# Designing a minibinder for a bacterial efflux transporter periplasmic adaptor subunit

Target sequence: MKKPPHKIILAHAIAGTLACAALYAGWFHAAAHSAPAVPAPAPLLVREGHRLSVPAGSPLRERLRVDAIGESTSSHLLSLPATVEADPARTVNILPPLAGRLLALQVRLGDTVRAGQLLATMSSPDLAQAVADAQKARDALALAERALARAQGVNEAGSNAAKDVEAARSAVVQQTAELRRSEARLRAIGAGDGGDGRVLRIVAPMAGTVTALNVARGAVLNDTNAALMTVSNLERVWVGVSVPENLLGQVAAGQKATVTLASQPGRHFAGTVGFVGTLLDADTRRARARIAFDNPDGSFRPNMFATAQIELPQAAQPQVPSSALLMNNDSVSVFVEVQPWTFERRPVELGREDGERVRIRGGLAAGERVVVQGGVLLND

Starting binder sequence: MSKKRDEDFEKRYQQFKELAKKRGVEIDEELKFFFKLITGNLANSNMTEEIFEEFMEFYKEQKKKEE

The two are predicted to dock like this:
Amino acid sequence: MKKPPHKIILAHAIAGTLACAALYAGWFHAAAHSAPAVPAPAPLLVREGHRLSVPAGSPLRERLRVDAIGESTSSHLLSLPATVEADPARTVNILPPLAGRLLALQVRLGDTVRAGQLLATMSSPDLAQAVADAQKARDALALAERALARAQGVNEAGSNAAKDVEAARSAVVQQTAELRRSEARLRAIGAGDGGDGRVLRIVAPMAGTVTALNVARGAVLNDTNAALMTVSNLERVWVGVSVPENLLGQVAAGQKATVTLASQPGRHFAGTVGFVGTLLDADTRRARARIAFDNPDGSFRPNMFATAQIELPQAAQPQVPSSALLMNNDSVSVFVEVQPWTFERRPVELGREDGERVRIRGGLAAGERVVVQGGVLLND
Amino acid sequence: MSKKRDEDFEKRYQQFKELAKKRGVEIDEELKFFFKLITGNLANSNMTEEIFEEFMEFYKEQKKKEE
């Protein structure tokens, strides 16, 4: 709201009018009835060094607007590209337990699986060897048991064979230990459950969705650290935001953010920045900030493209309307009211525009009074 | 881990180049940078024709916002 300069008139009227009211009533009445003389032109402005005064009779007082300048409290929005990610804490890489060959793949990319569900089957030379070793140990134990029974029968017949019985008993103990070792090895491999023993079953450790599939039937699995597939629980997801290095100081956990998926441009998802990574990608010079979302309807799918708008903190800065700015050659200035109806032209440094207002980085302080309309009239 | 991710990205980028050639899209340095920016952290993602079209639409929208 632009205000006329009634404040100055009112202040002078109170102090001066009370002191001189009776005298002015007679003189104003007489002046109102007489034909006006041709007075010397009233000055529009009075210049004194750096200052411009607008005298009480000047018509410029009706055309100028002067307001006290406040500080901006508006947040700055930063729009950054983003992608949907599976939550790493809810993601499992499925590794082959042994080197070997993939025999069958029971799931496809995108399938939902339950905990314990069969994902794949494989063969392995190490499994085949362990099965063979266990069978050999079973056969050796059976032989040792038959030898003990034979030695026991000879000893009962009154033979001097007690030493032979103890030797046979010791052999049974030794072969029992070998069988237990061989069977423990099979269980450690995951083959001890009474199955065929020739095919190793790979099962899901948790419920989720197959979000990556790195192998096909018949693949040779040489690296047991290379994942066959990835299973992710997608009930919660992350939106990863690429933050330029120069903006990392302004992006922090707890800031409000709005995410828009590229596939659903009319929907906005409100969230809060949960984590800002400290590692910069060497090629892009950007760090990853992450926003967590509940995903009950499956709207968020990993690898979807998105845009994130993050609310950044702003230091409080004076704001002026754009109408207060005076553009002269290479400089920008405003007129500051330093005394009632006395103005100084002051150069300013501009900051960011916020709609019809412009932030001031230097040259102006909050609370100063600035000509917000009509400032060009003071230029001469 | 980091080496595996770089290998996955290079494979994805080669697939992207093949699709761009098929569609007559020239890959300049700006498009290459944006591709690395958006897909560099993705795990186990192959570039399909559907994903290529979605990426290119997303790229065009992001360029429009910068203007």
């Amino acid at each position: 709201m632009k205000k006329p300069p009634h404040k100055i008139i009112l202040a002078h009227a109170i102090a001066g009018t009370l002191a001189c009211a009776a005298l002015y009533a007679g003189w104003f009445h007489a002046a109102a009835h007489s034909a006006p003389a041709v007075p010397a032109p009233a000055p529009l402005l009075v210049r004194e060094g750096h200052r411009l005064s607008v005298p009480a009779g000047s018509p410029l007082r009706e055309r100028l607007r002067v307001d006290a300048i406040g500080e901006s409290t508006s947040s700055h929005l930063l729009s950054l590209p983003a992608t949907v990610e599976a939550d790493p804490a809810r993601t499992v890489n499925i590794l082959p337990p042994l080197a070997g060959r993939l025999l069958a793949l029971q799931v496809r990319l995108g399938d939902t699986v339950r905990a314990g569900q069969l994902l794949a089957t494989m063969s392995s030379p190490d499994l085949a060897q362990a099965v063979a070793d266990a069978q050999k140990a079973r056969d050796a134990l059976a032989l040792a048991e038959r030898a003990l029974a034979r030695a026991q029968g000879v000893n009962e017949a009154g033979s001097n064979a007690a030493k032979d019985v103890e030797a046979a008993r010791s052999a049974v103990v030794q072969q029992t230990a070998e069988l237990r070792r061989s069977e423990a090895r099979l269980r450690a491999i995951g083959a001890g459950d009474g199955g065929d023993g020739r095919v190793l079953r790979i099962v899901a450790p948790m419920a989720g969705t197959v979000t990556a599939l790195n192998v096909a039937r018949g693949a040779v699995l040489n690296d047991t650290n290379a994942a066959l597939m990835t299973v992710s629980n997608l009930e919660r997801v992350w939106v990863g935001v690429s933050v330029p290095e120069n903006l990392l100081g302004q992006v922090a956990a707890g800031q409000k953010a709005t995410v828009t998926l590229a596939s659903q441009p009319g929907r906005h998802f409100a969230g809060t920045v949960g984590f800002v990574g400290t590692l910069l990608d060497a090629d892009t010079r950007r760090a990853r900030a992450r926003i967590a979302f509940d995903n009950p309807d499956g709207s968020f799918r990993p690898n979807m493209f998105a845009t994130a708008q993050i609310e950044l903190p702003q230091a409080a800065q004076p704001q002026v309307p754009s109408s207060a700015l005076l553009m002269n050659n290479d400089s920008v200035s405003v007129f500051v009211e330093v005394q009632p109806w006395t103005f100084e032209r002051r150069p300013v440094e501009l900051g960011r525009e916020d709609g019809e207002r412009v932030r001031i980085r230097g040259g102006l302080a909050a609370g100063e009074r600035v000509v917000v309309q009509g400032g060009v009239l003071l230029n001469d | 881990m980091s080496k595996k991710r770089d290998e996955d990205f290079e494979k994805r980028y080669q697939q992207f180049k093949e699709l761009a050639k098929k569609r007559g899209v020239e890959i300049d340095e700006e498009l290459k940078f944006f591709f690395k920016l958006i897909t560099g952290n993705l795990a186990n993602s192959n570039m399909t024709e559907e994903i290529f079209e979605e990426f290119m639409e997303f790229y065009k929208e992001q360029k429009k916002k910068e203007e």

All structures and changes in binding described here were predicted by computation, and none was measured.

## Helix 2, helix 3 and the loop between them

Trial 1 changed the binder from K to E at position 36 and from F to P at position 55. After these substitutions, the predicted affinity was far lower, and the variant could not be placed reliably on the target. In the starting design, K36 on helix 2 lay against target D283 and T284 and formed a salt bridge with D283, while F55 on helix 3 rested on target F305. Glutamate would put a negative charge beside an aspartate, and proline would both remove an aromatic contact and strain the helix. Either could explain the loss. The starting design remained the parent, the best design so far on which each trial was built.

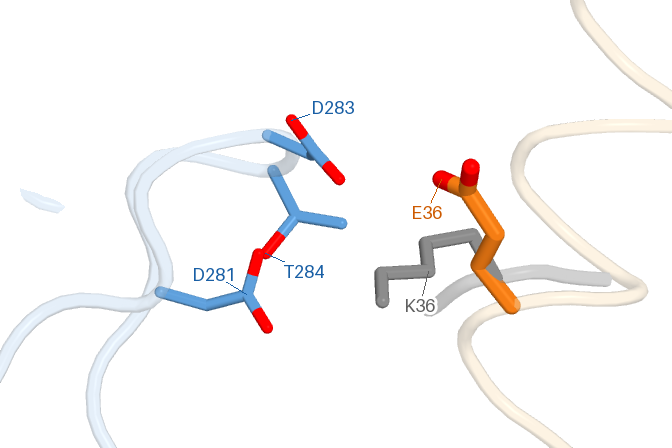
K to E at position 36 near target D281, D283 and T284, with the variant laid onto the earlier design's pose, the old side chain gray, the new one orange and target residues blue. In every panel, a dashed line is a polar contact in that particular model; only those that persist from model to model count as bonds in the text.

Trial 2 substituted A to V at position 43, in the binder's loop, and the predicted change in binding was an increase. Neither side chain held a steady contact with the target, although binder Q62 gained packing against target P81. The branched valine may have restricted the loop's shape, but the contacts offered no direct explanation. This variant became the parent.

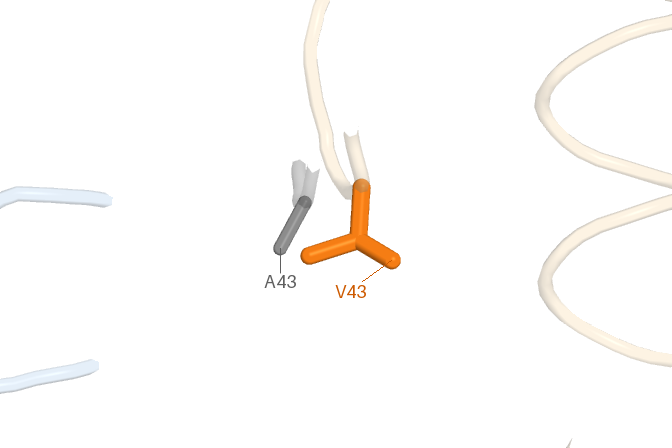
A to V at position 43, with no target residue close enough to be drawn.

Trial 3 combined F to D at position 33 with S to N at position 45. In silico, affinity declined sharply relative to the parent, and no dependable binding pose emerged. F33 on helix 2 had packed against target T284, whereas S45 in the loop only grazed target N303. Replacing a hydrophobic contact with a short, charged side chain seemed the likelier cause, though the pair was never separated. Both substitutions were dropped.

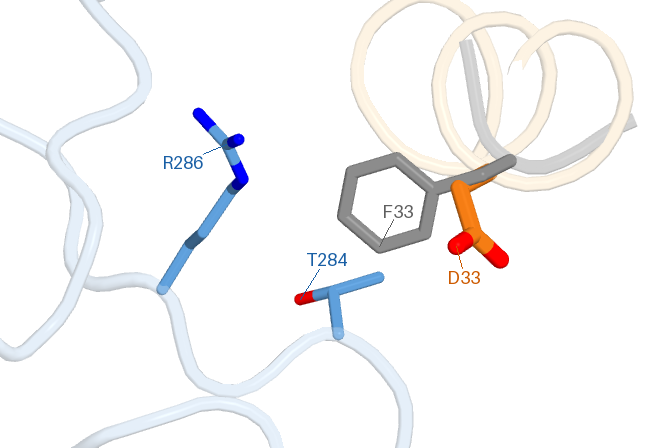
F to D at position 33, beside target T284 and R286.

Trial 4 made L to I at position 37 and L to Q at position 42. With these in place, predicted binding stayed about level. On helix 2, L37 had contacted target S242 and R286, while I37 contacted T284 and R286. In the loop, Q42 kept the leucine's packing against target N303 and added a hydrogen bond to it, as an amide can. Binder Q62, however, lost its contact with target P81, so gains and losses may have cancelled. The parent was unchanged.

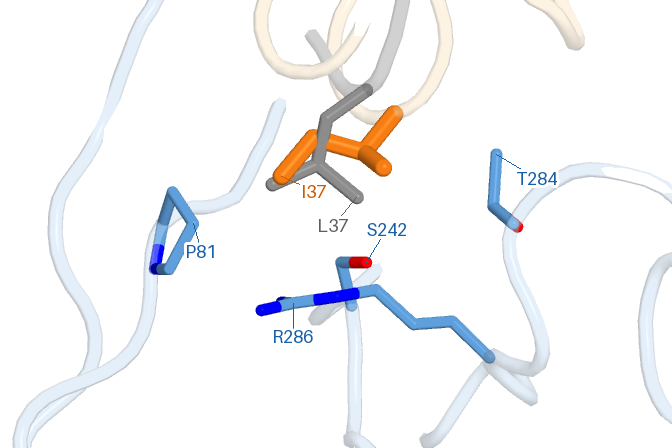
L to I at position 37, among target P81, S242, T284 and R286.

Trial 5 paired L to Q at position 42 with K to L at position 65. After these substitutions, the predicted affinity was higher. Q42 packed against target N303 as leucine had, this time without a hydrogen bond. Position 65 on helix 3 only brushed target T307 with either side chain. Elsewhere, binder L37 picked up a contact with target T284. These small shifts did not reveal which substitution mattered, and both were carried forward.

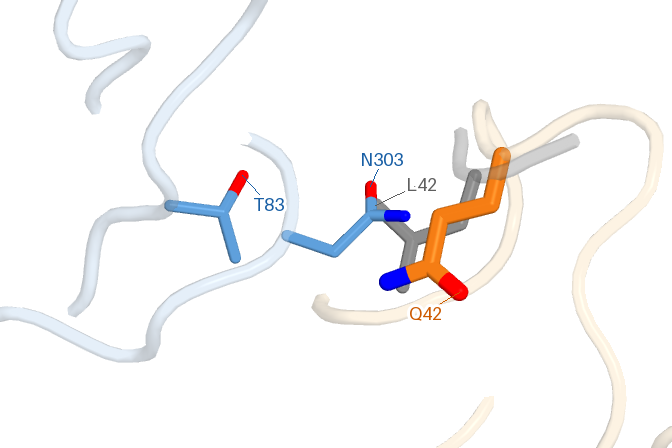
L to Q at position 42, next to target T83 and N303.

## The surfaces around target P81 and T284

Trial 6 introduced K to Q at position 36 and F to L at position 58. The computed change in binding was a large decrease, with no convincing pose for the complex. Neutral glutamine could not keep the salt bridge from K36 to target D283. F58 on helix 3 had spanned target P81, F305 and A306, a patch that the smaller leucine would probably cover less fully. As in trial 1, K36 was lost together with a phenylalanine, so its own contribution remained uncertain. Neither substitution was kept.

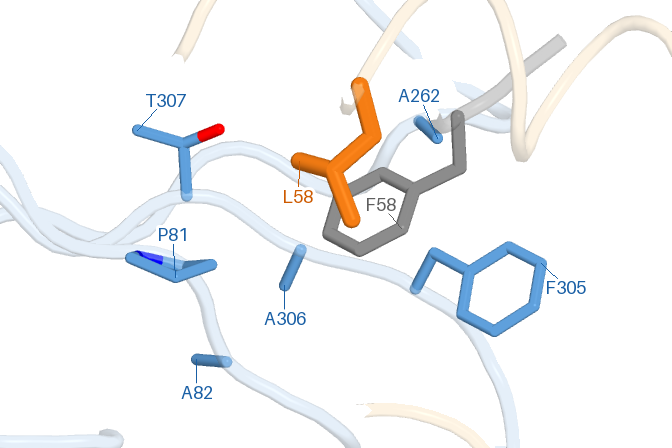
F to L at position 58, facing target P81, F305 and A306.

Trial 7 changed F to I at position 34 and Q to H at position 42. In silico, this variant's affinity fell far below the parent's, and its position on the target was unresolved. F34 on helix 2 had lain against target P81, and Q42 against target N303. Aromatic rings pack well on proline, which isoleucine may not have matched, and histidine's rigid ring might also have fitted poorly in the loop. The parent stood.

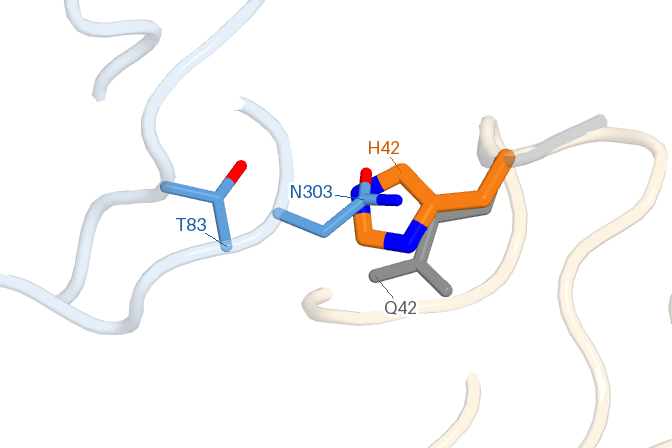
Q to H at position 42 near target T83 and N303, with the variant laid onto the earlier design's pose.

Trial 8 made D to E at position 6 and L to I at position 37. With both in place, predicted binding rose. Position 6 on helix 1 had no lasting target contact before or after. I37 kept the packing on target T284 and R286, gave up S242, and gained a backbone hydrogen bond to target R288. That suggested a small reseating of helix 2. Still, the same isoleucine had been part of a level result in trial 4, so it could not take the credit alone. Both substitutions entered the parent.

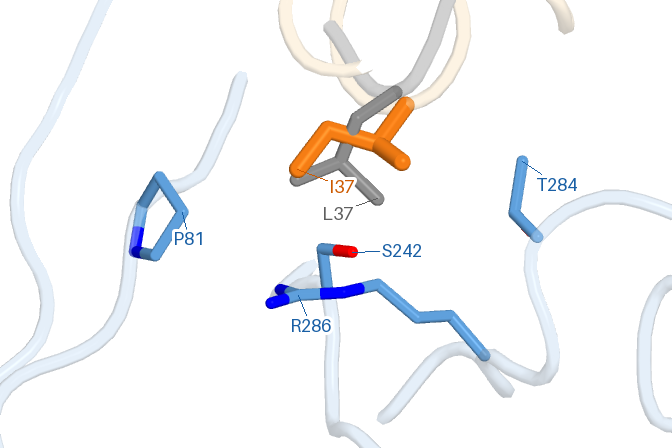
L to I at position 37, with target P81, S242, T284 and R286 around it.

## The loop and the surface around target F305

Trial 9 combined N to S at position 44 with L to F at position 65. After these substitutions, the modelled affinity was lower. N44 in the loop had formed a hydrogen bond with target N214, while the shorter serine made no steady contact. L65 had lightly touched target S79 and T307, and F65 only skimmed S79. The lost hydrogen bond was a plausible cause, though it was not tested alone. The variant was discarded.

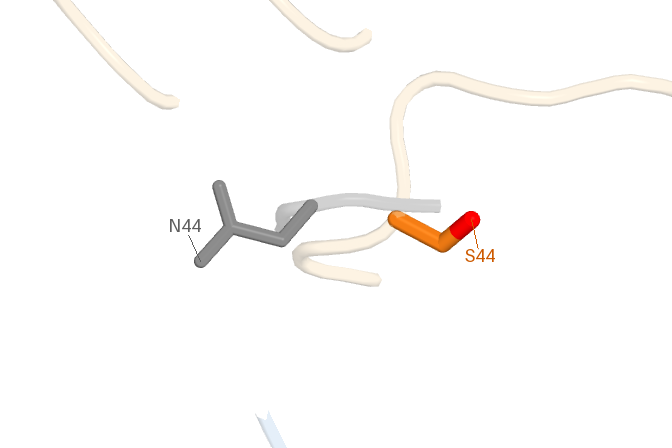
N to S at position 44, with the old binder laid onto the new pose and no target residue close enough to be drawn.

Trial 10 made F to L at position 33 and I to A at position 38, both on helix 2. The predicted change in binding was an increase. L33 preserved the phenylalanine's contact with target T284. I38 had packed on target P81 and F305, whereas A38 kept only the F305 packing and gained a backbone hydrogen bond to target T83.

Nearby, binder T39 now met target F305, binder N41 met target R288, and binder Q42 formed a hydrogen bond to the backbone of target N303. The smaller side chains may together have let the helix and loop settle closer to the target. This variant became the parent.

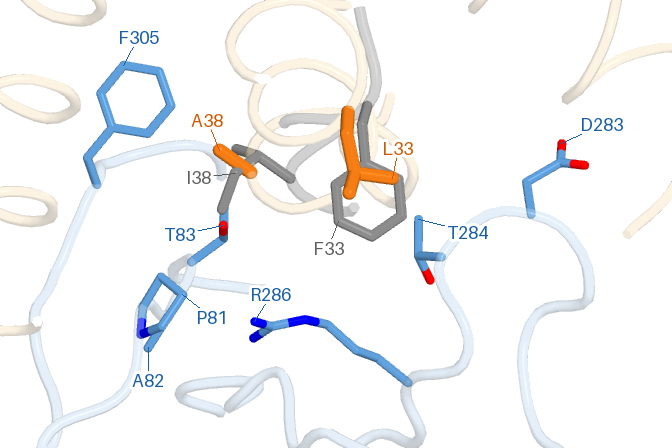
I to A at position 38 and F to L at position 33, near target P81, T83, T284 and F305.

Trial 11 substituted I to S at position 51, on helix 3. In silico, affinity was on par with the parent's. I51 had made only glancing contact with target F305, and serine made no steady contact, so this position apparently contributed little to the interface. The parent kept its isoleucine.

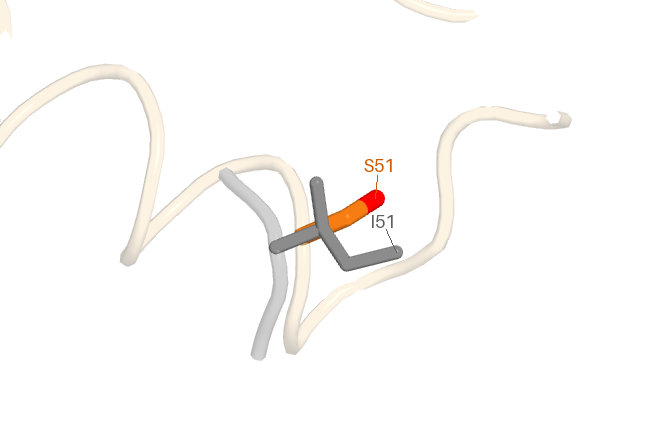
I to S at position 51, with no target residue near enough to be shown.

Trial 12 substituted Q to Y at position 42. With tyrosine in place, predicted binding fell. Y42 retained both the packing on target N303 and the hydrogen bond to its backbone, and added packing on target T83 and F305. The contacts therefore did not explain the decline. The bulky ring may have strained the loop, a reminder that touching more of the target need not improve a design. Q42 stayed.

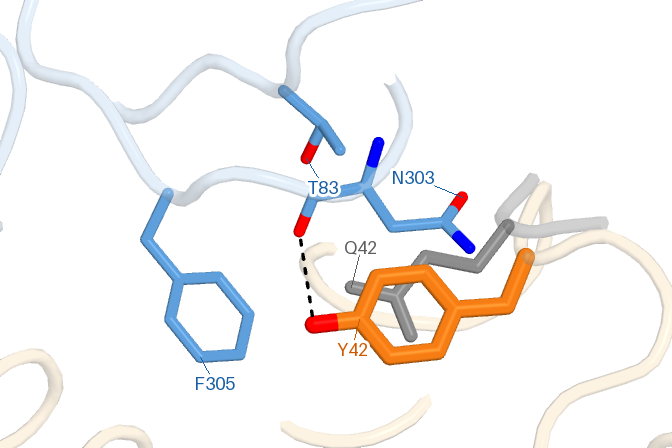
Q to Y at position 42, against target T83, N303 and F305.

Trial 13 joined I to S at position 51 with E to K at position 66. After these substitutions, the predicted affinity was about the same. S51 again lost the faint contact with target F305, and position 66 on helix 3 had no steady target contact with either charge. Since the serine alone had made little difference, the charge reversal probably mattered little too. Neither was kept.

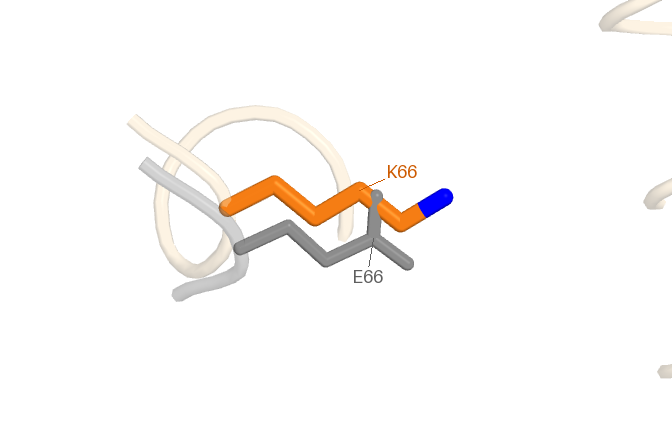
E to K at position 66, with no target residue within drawing distance.

## The interface as a whole

The best design was the one from trial 10, carrying E6, L33, I37, A38, Q42, V43 and L65. It was predicted to bind far better than the starting design, and its interface was modelled with confidence.

Final binder sequence: MSKKREEDFEKRYQQFKELAKKRGVEIDEELKLFFKIATGNQVNSNMTEEIFEEFMEFYKEQKKLEE

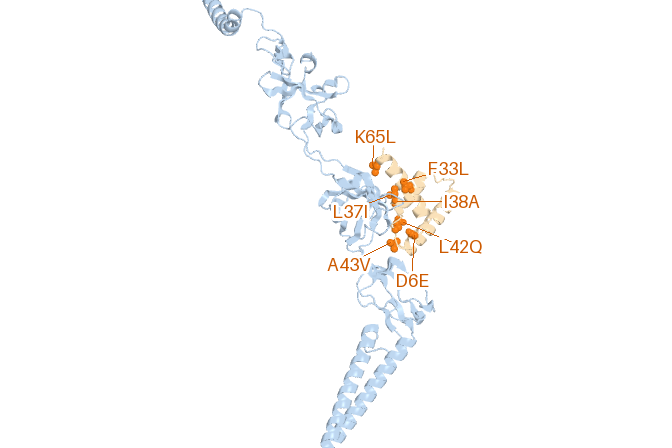
The whole final complex, with the target pale blue, the binder pale orange and side chains that differ from the start as orange spheres.

The predictions favored aromatic cover for the target's strand surface around P81, F305 and A306, supplied by binder F34, F55 and F58, with Q62 alongside hydrogen bonding to target T307. Around target D283, T284 and R286, they favored a positive K36 flanked by hydrophobic L33 and I37. A small alanine at position 38 suited the approach to target T83 and F305. In the loop, the preferred residues were glutamine at 42 and valine at 43, both hydrogen bonded to target N303 in the final model, and asparagine at 44, which by then packed on target A212.

The predictions argued against tyrosine at 42 and, less certainly, histidine at 42 or serine at 44. The largest losses came with removing the positive charge at 36, placing an acid at 33, putting proline at 55, or shrinking F34 or F58. Each of those was tested with a second substitution, so they are best read as likely hazards.